A binder for this site on a Lactobacillaceae esterase has to cover a stretch of β-sheet and an adjoining loop, where nonpolar side chains lie among hydroxyls, amides and charges of both signs. Burying the nonpolar surface is generally favorable, but each polar group covered along with it gives up water and needs a new partner. The structures and binding effects described here all come from computation, not from experiment.

Target sequence: MNLLENLGIHQDLVTKDRVELSMPVQAKHLQPYGIVHGGINTVLAETAASLGANANVAPGRIAVGVNVTTQHLQAIREGVIFVVATPDHVGRTLQTWQARLLVNDRLTATATITLMNVPAPTNNHKH

The starting design is an 85-residue minibinder that presents two helices to the site: SNFVVDPNDPEDMEEFEDLQQEHAEIKAKLQRAQARLQRMLESGESSEEEVAEQQAEVARLEQSVEQIAQLVLEGEQSIVAALQQ

The predicted pose of the binder on its target:
Amino acid sequence: MNLLENLGIHQDLVTKDRVELSMPVQAKHLQPYGIVHGGINTVLAETAASLGANANVAPGRIAVGVNVTTQHLQAIREGVIFVVATPDHVGRTLQTWQARLLVNDRLTATATITLMNVPAPTNNHKH
Amino acid sequence: SNFVVDPNDPEDMEEFEDLQQEHAEIKAKLQRAQARLQRMLESGESSEEEVAEQQAEVARLEQSVEQIAQLVLEGEQSIVAALQQ
């Protein structure tokens, strides 16, 4: 069971220029005082950006995350977290993506994600 | 940092040059976004929502430019270190 399955993350749309995820809030996402852990916002943002970035890479390459900066704007207690990620830059070596997270149509977090396009691993290639 | 550039590897140098070019492109996007914001504020014709959206775009691009600048610096430092061997 991978992290996305464990957290209950649904991939609603994955394209080269837009990714939409949704995650119903569950008890396992909460801190002791009933607020979703801020790190969940970061996981969702990076997951969305990574899916979109990997849809853009040339054959033989993968996009790997380098940095995620998250702004936590409103506490989340319940409902469904919706994520929309779109690219700011898709280059040969770099991609930058933005993510917006919403609950009940209110913006609860934003993020900027930087990824690098690197050679995909192979069995007989180390360089 | 994981970003290392071997100056004797032509593929590494090509990727570093792409990074530098892409850095310049994103900086230009930031400059244009900043100019748009300035024009919106000077004209006073944009709604508060439109101004806030443009301010958010500028802030996002600033973060991207800063993050990429750090990658470029790391690449430059690794090249200098390799050449000093």

Each trial makes one or two substitutions in the incumbent, the best binder so far, and is judged against it.

Trial 1 is Lys29→Tyr, in helix 1. According to the prediction, this variant binds worse than the incumbent. Lys29 donates a hydrogen bond to the backbone of target Asp88, an interaction that a stiff aromatic side chain may struggle to reproduce. The variant cannot be placed reliably on the target, so that explanation is tentative. Lysine stays.

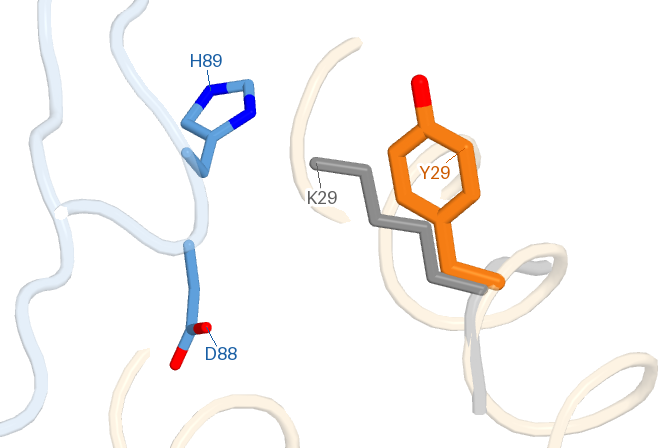
Lys29→Tyr near target Asp88 and His89, with the variant laid onto the earlier pose; in the close-ups the old side chain is gray, the new one orange and the target's residues blue. Here and below, any dashes link polar atoms that lie close in one sampled model; the text follows the consensus of the predictions, so the two can differ.

Trial 2 combines Phe3→Tyr, in the N-terminal loop, with Arg60→His, in helix 2. Modeling suggests that the binder gains a great deal of affinity. Either ring at position 3 rests against target Met116. Arg60 forms a salt bridge with target Asp88 and a hydrogen bond with Gln98, whereas His60 lies against that glutamine and bonds to target Thr112. Elsewhere, binder Glu15 trades its salt bridge with target Arg61 for contact with Met116. The compact imidazole may fit the sheet better, though this trial cannot divide the credit. Both substitutions are carried forward.

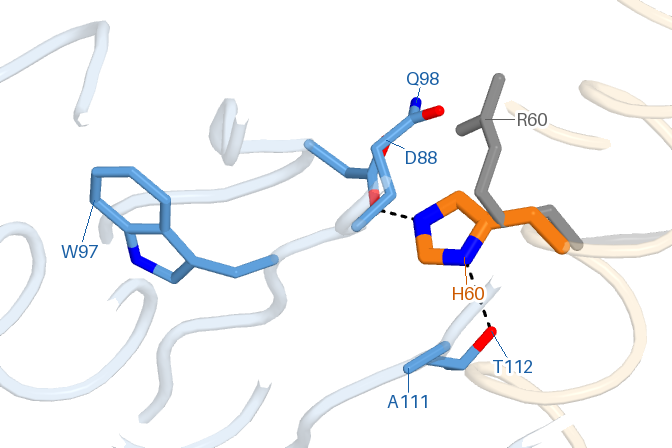
Arg60→His with target Asp88, Gln98 and Thr112.

In trial 3, for the Glu22→Asp variant, predicted affinity declines. From helix 1, Glu22 hydrogen-bonds to target His89 and to the target backbone at Arg92, Thr93 and Leu94. Aspartate keeps the charge and most of these bonds but loses the one to Arg92, probably because it is a methylene shorter. New hydrogen bonds from binder Lys29 and Gln67 evidently do not compensate, and glutamate is retained.

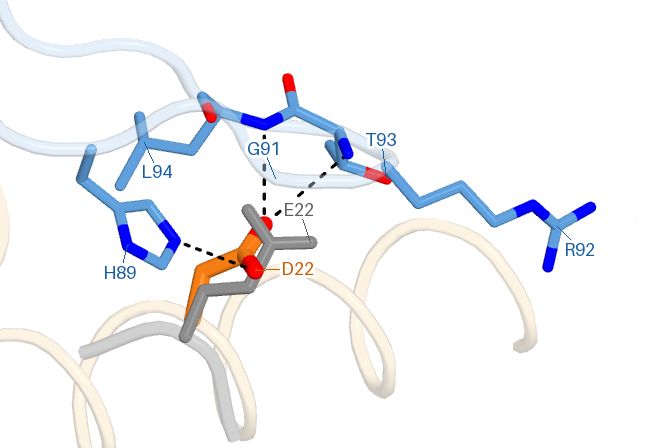
Glu22→Asp beside target His89 and the stretch from Gly91 to Leu94.

Trial 4 evaluates Ile68→Val, in helix 2, and the computed call is favorable. Both side chains touch target Leu94. The visible difference is next door, where binder Gln67 gains hydrogen bonds to target Thr69 and to the backbone of Thr112 and Thr114. Removing a little bulk may let the helix settle closer to the sheet. Val68 joins the incumbent.

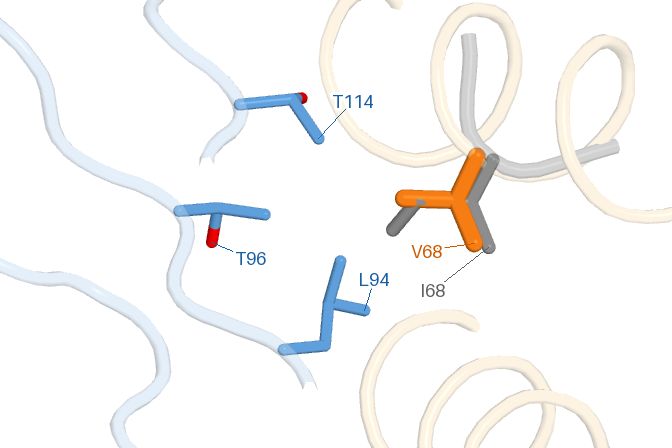
Ile68→Val with target Leu94, Thr96 and Thr114.

In trial 5, Glu22→Leu together with His60→Tyr sharply decreases the binder's predicted affinity. Leucine cannot accept the hydrogen bonds that Glu22 receives from the target loop, and tyrosine is larger than His60, which in this incumbent bonds to both Asp88 and Thr112 of the target. The binder shifts to another pose, with Leu22 against target Thr114 and Tyr60 bonded to target Glu46 and the backbone of Gly65. Either substitution could drive the move, and neither is kept.

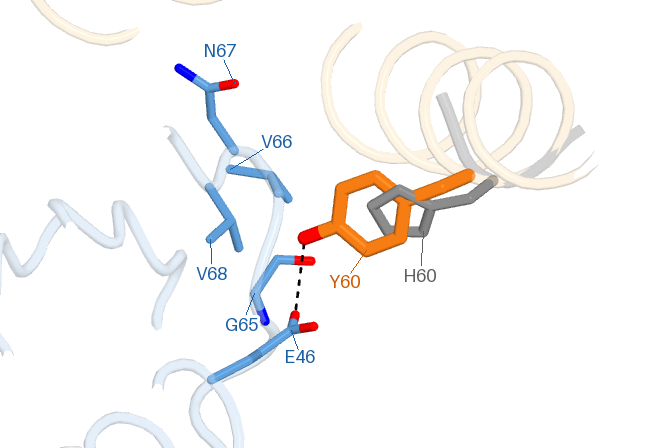
His60→Tyr near target Glu46, Gly65 and Val66, with the old binder laid onto the new pose.

Trial 6 pairs Leu41→Ile with His60→Arg, and the variant is predicted to bind far worse than the incumbent. Position 41, in helix 1, makes no lasting contact with the target in either form. Arg60 still lies against target Gln98 but lacks histidine's bonds to Asp88 and Thr112, and binder Glu57 loses its own bond to target Gln98. The contacts point toward position 60, although an effect of Ile41 on the binder's fold cannot be excluded. The pair is dropped.

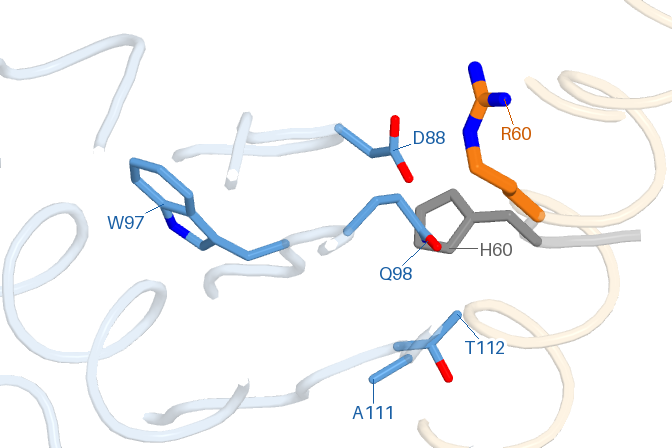
His60→Arg among target Asp88, Gln98 and Thr112.

Trial 7 makes Glu14→Leu and Glu25→Gln, both in helix 1, and modeling suggests that the binder retains about the same affinity. Leu14 gives up a salt bridge to target Arg92, while Gln25 leans on target His89 just as the glutamate does. Neither charge appears essential, perhaps because an exposed ion pair gains little over being solvated. The incumbent stands.

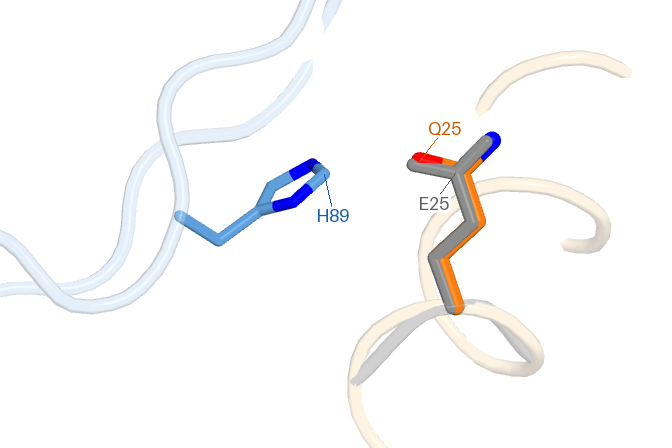
Glu25→Gln next to target His89.

In trial 8, with Glu11→Gln and Glu22→Lys, computed affinity falls steeply. The binder docks differently: Gln11, at a helix 1 position that had no steady partner, meets target Arg92, and Lys22 only grazes target Asp88 and His89. A likely cause is that lysine offers a positive donor to backbone NH groups that need an acceptor. Both substitutions are discarded.

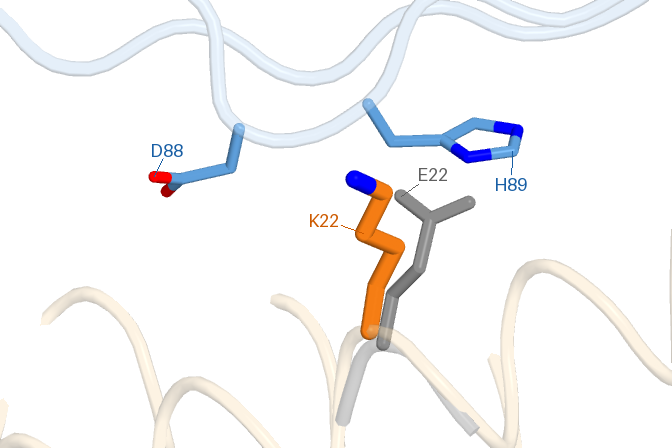
Glu22→Lys near target Asp88 and His89, with the old binder laid onto the new pose.

Trial 9 tests His60→Arg with Ser64→Thr, a helical turn away, and the prediction is strongly unfavorable. Serine and threonine both contact target Thr96. This time Arg60 makes a salt bridge to target Asp88 and a hydrogen bond to Gln98, but the bond to target Thr112 is gone, and binder Asp18, Glu57 and Leu61 also lose contacts. An added salt bridge is thus no guarantee of a better interface. The incumbent is unchanged.

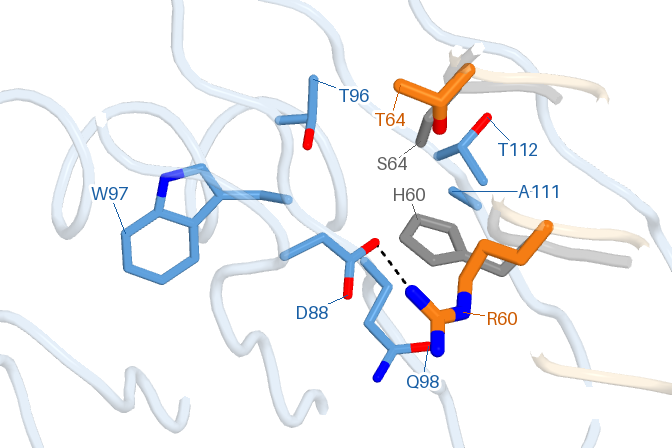
His60→Arg and Ser64→Thr with target Asp88, Thr96, Gln98 and Thr112.

Trial 10 repeats Glu22→Asp, now in the binder carrying Val68, and it greatly decreases predicted affinity. Aspartate again misses the backbone of target Arg92. In addition, binder Glu14 loses its salt bridge to that arginine, and binder Asp18 its bond to target Thr93. Losses in both backgrounds suggest that reach matters at position 22 as well as charge, and Glu22 remains.

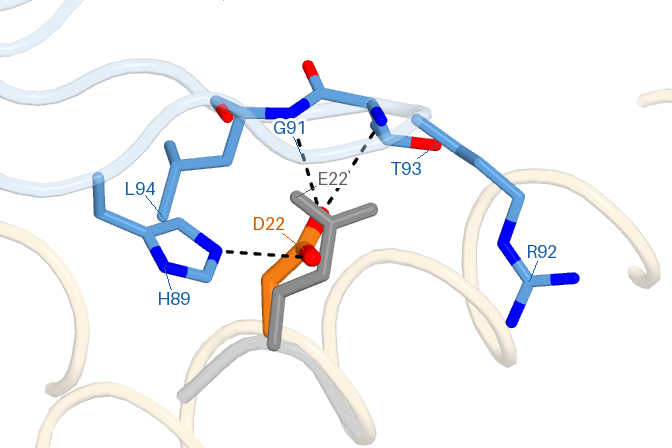
Glu22→Asp with target His89, Arg92, Thr93 and Leu94.

Trial 11 brings together Asp18→Glu and His60→Arg, which according to the prediction bind far worse than the incumbent. Asp18, in helix 1, pairs with target Arg92 and hydrogen-bonds to Thr93; the longer glutamate only brushes them. Arg60 reaches target Asp88 but leaves Thr112. With both helices disturbed, the loss cannot be assigned to one substitution, and neither is adopted.

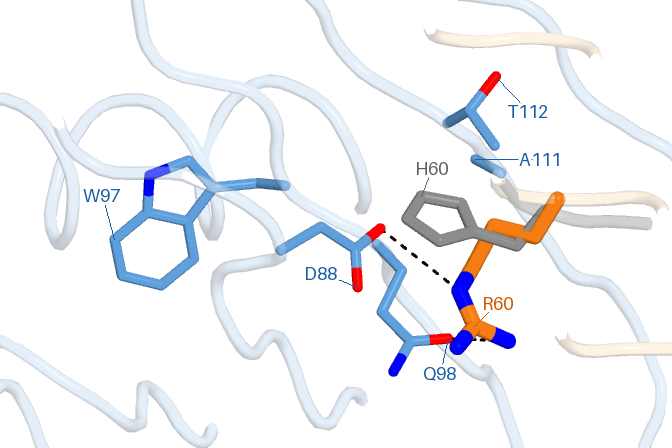
His60→Arg beside target Asp88, Gln98 and Thr112.

In trial 12, upon Ala59→Ser and His60→Arg, the modeled binder loses much of its affinity. Position 59, in helix 2, has no consistent target partner as alanine or serine. Arg60 engages only target Gln98, while binder Glu57 lets go of that residue and binder Gln67 loses contacts with target Thr114. The arginine seems the likelier cause. The incumbent holds.

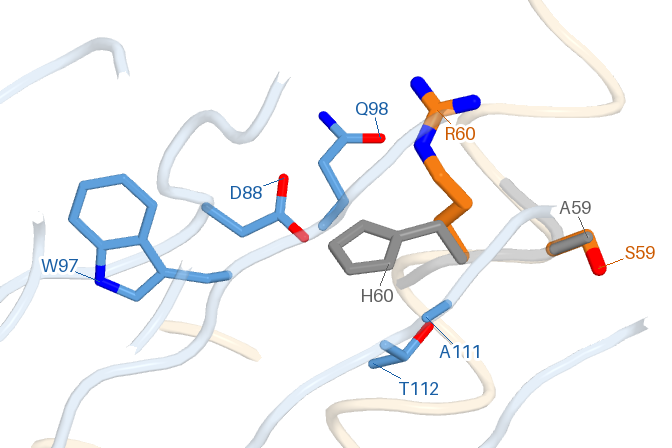
His60→Arg and Ala59→Ser with target Asp88, Gln98 and Thr112.

For trial 13, the variant with Asp18→Arg and Val68→Leu, expected affinity drops sharply. No dependable bound structure emerges, so only the old contacts offer clues. Arginine would put a positive charge beside target Arg92, where Asp18 makes a salt bridge, and leucine would add bulk where valine meets target Leu94. Repulsion and crowding are both plausible, and the variant is set aside.

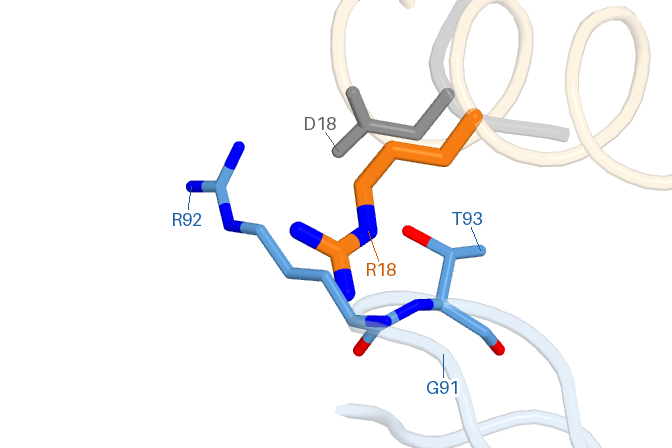
Asp18→Arg near target Gly91, Arg92 and Thr93, with the variant laid onto the earlier pose.

Trial 14 evaluates His60→Arg alone, and the computed call is strongly unfavorable. Arginine bonds to target Gln98 in place of Asp88 and Thr112. The effect spreads along helix 2: Glu57 loses its bond to target Gln98, and Gln67 its bonds to the target backbone at Thr112 and Thr114. This substitution is therefore enough for a large predicted loss without any of its earlier companions. Histidine stays, and probably succeeds because its short ring can link neighboring strands without displacing the helix.

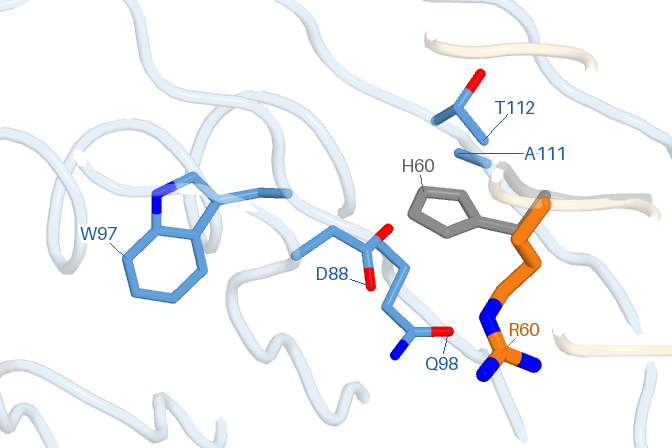
His60→Arg with target Asp88, Trp97, Gln98, Ala111 and Thr112.

In trial 15, Ile26→His in helix 1 greatly lowers the binder's predicted affinity. Ile26 sits against target His89 and Leu94, whereas histidine hydrogen-bonds to target Asp88 in an altered pose. The new polar contact appears to be a poor exchange for nonpolar packing one turn from binder Glu22. Isoleucine is kept.

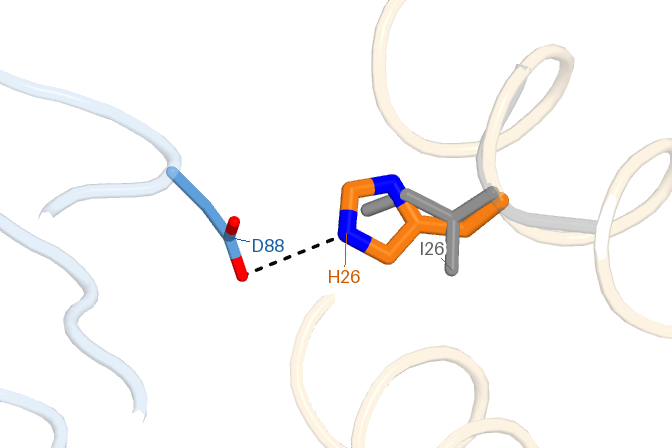
Ile26→His near target Asp88, with the old binder laid onto the new pose.

Trial 16 couples His60→Arg with Gln67→Glu, and the variant is predicted to bind worse than the incumbent. Arg60 again holds only target Gln98. Glu67 hydrogen-bonds to the side chains of target Asn67, Thr69, Thr112 and Thr114, but lacks the backbone bonds of glutamine, whose amide can donate as well as accept. The loss is milder than with arginine alone, hinting that Glu67 offsets part of it, but Glu67 is untested alongside His60. Neither substitution goes forward.

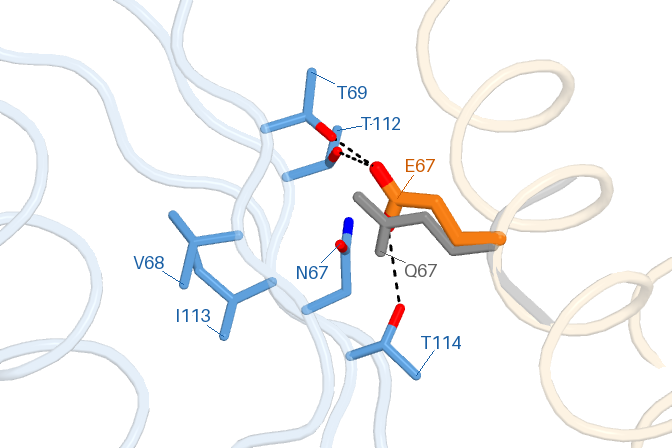
Gln67→Glu among target Asn67, Thr69, Thr112 and Thr114.

Trial 17 introduces Glu15→Phe in helix 1 and Leu61→Phe in helix 2, and modeling suggests that the binder gains affinity. Phe15 keeps the contact with target Met116 and extends to Thr93, while Phe61 lies against target Asp88 as leucine does. Target Thr93 also gains a hydrogen bond from binder Glu22 and loses the one with binder Asp18. A ring should suit methionine better than a carboxylate does, but either phenylalanine could supply the gain. Both enter the incumbent.

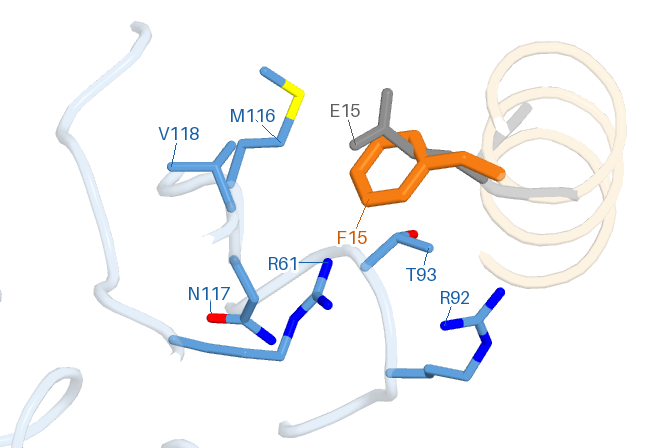
Glu15→Phe with target Arg61, Thr93 and Met116.

In trial 18, with Glu22→Gly and His60→Phe, predicted affinity declines. Glycine has no side chain to bond to the target loop and scarcely reaches His89 and Leu94. Phe60 lies against target Gln98, Arg100 and Thr110 but cannot make histidine's hydrogen bonds. A new salt bridge from binder Glu57 to target Arg100, and a bond from binder Lys29 to target His89, may cushion the loss. The pair is rejected.

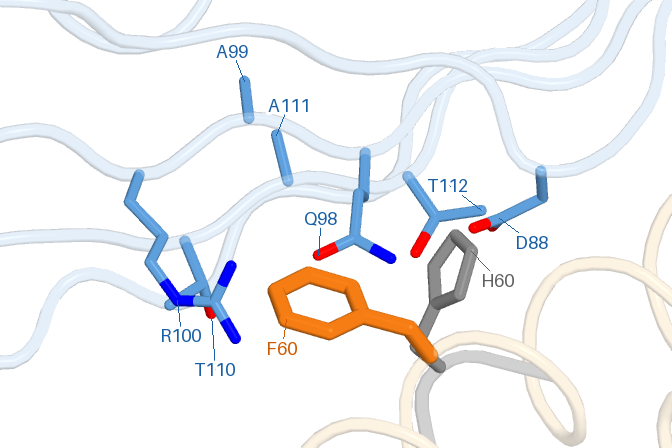
His60→Phe with target Asp88, Gln98, Arg100, Thr110 and Thr112.

Trial 19 evaluates Leu19→Val, in helix 1, and the computed call is neutral. Leucine touches target Leu94; valine touches the adjacent Thr93 instead, as binder Asp18 now does too. One small contact seems to stand in for another, and the incumbent keeps Leu19.

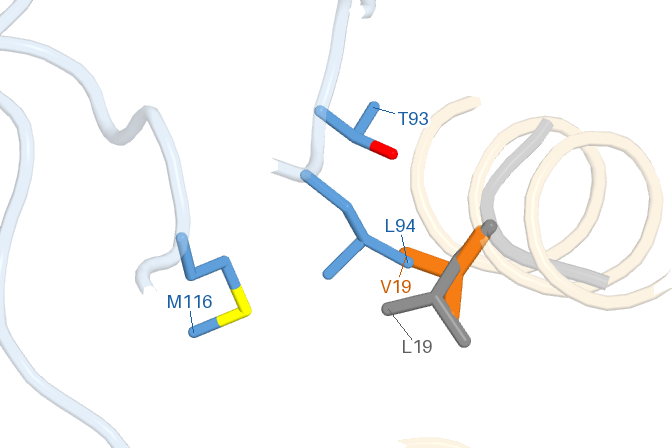
Leu19→Val with target Thr93, Leu94 and Met116.

The best design overall is the one from trial 17. It carries Phe3→Tyr, Glu15→Phe, Arg60→His, Leu61→Phe and Ile68→Val, and is predicted to bind far better than the start, with a confidently modeled interface.

Final sequence: SNYVVDPNDPEDMEFFEDLQQEHAEIKAKLQRAQARLQRMLESGESSEEEVAEQQAEVAHFEQSVEQVAQLVLEGEQSIVAALQQ

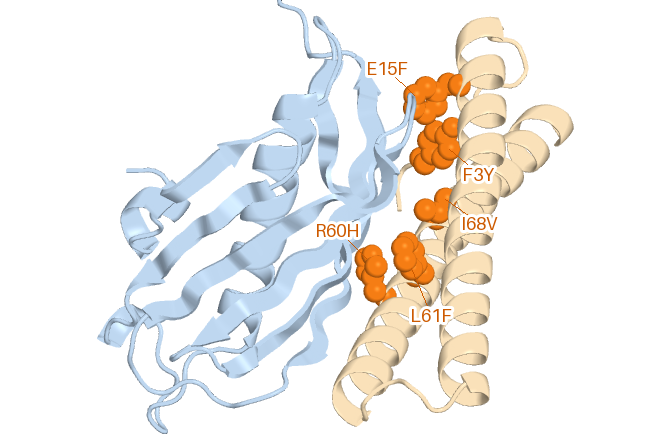
The whole final complex, with the target pale blue, the binder pale orange and the side chains that differ from the start as orange spheres.

The predictions favor a binder with a well-fitted polar anchor on each helix. On helix 1 this is Glu22, a carboxylate long enough to reach target His89 and the backbone from Arg92 to Leu94. On helix 2 it is His60, a compact ring that hydrogen-bonds to target Asp88 and Thr112. In support, the favored binder has Asp18 opposite target Arg92, Lys29 at the backbone of target Asp88, and Gln67 among the threonines of the sheet. Its nonpolar contacts come from Ile26 by target His89 and the small Val68 on target Leu94. Aromatic rings at binder positions 3, 15 and 61 also belong to the best design, though each was tested only as part of a pair. Binder positions 14, 19 and 25 appear more forgiving.

The predictions argue against shortening Glu22, and every variant that removes or reverses its charge also fares worse, albeit with a second substitution present. They likewise disfavor histidine at binder position 26, tyrosine at 29 and, most consistently, arginine at 60, even when it forms a salt bridge with the target.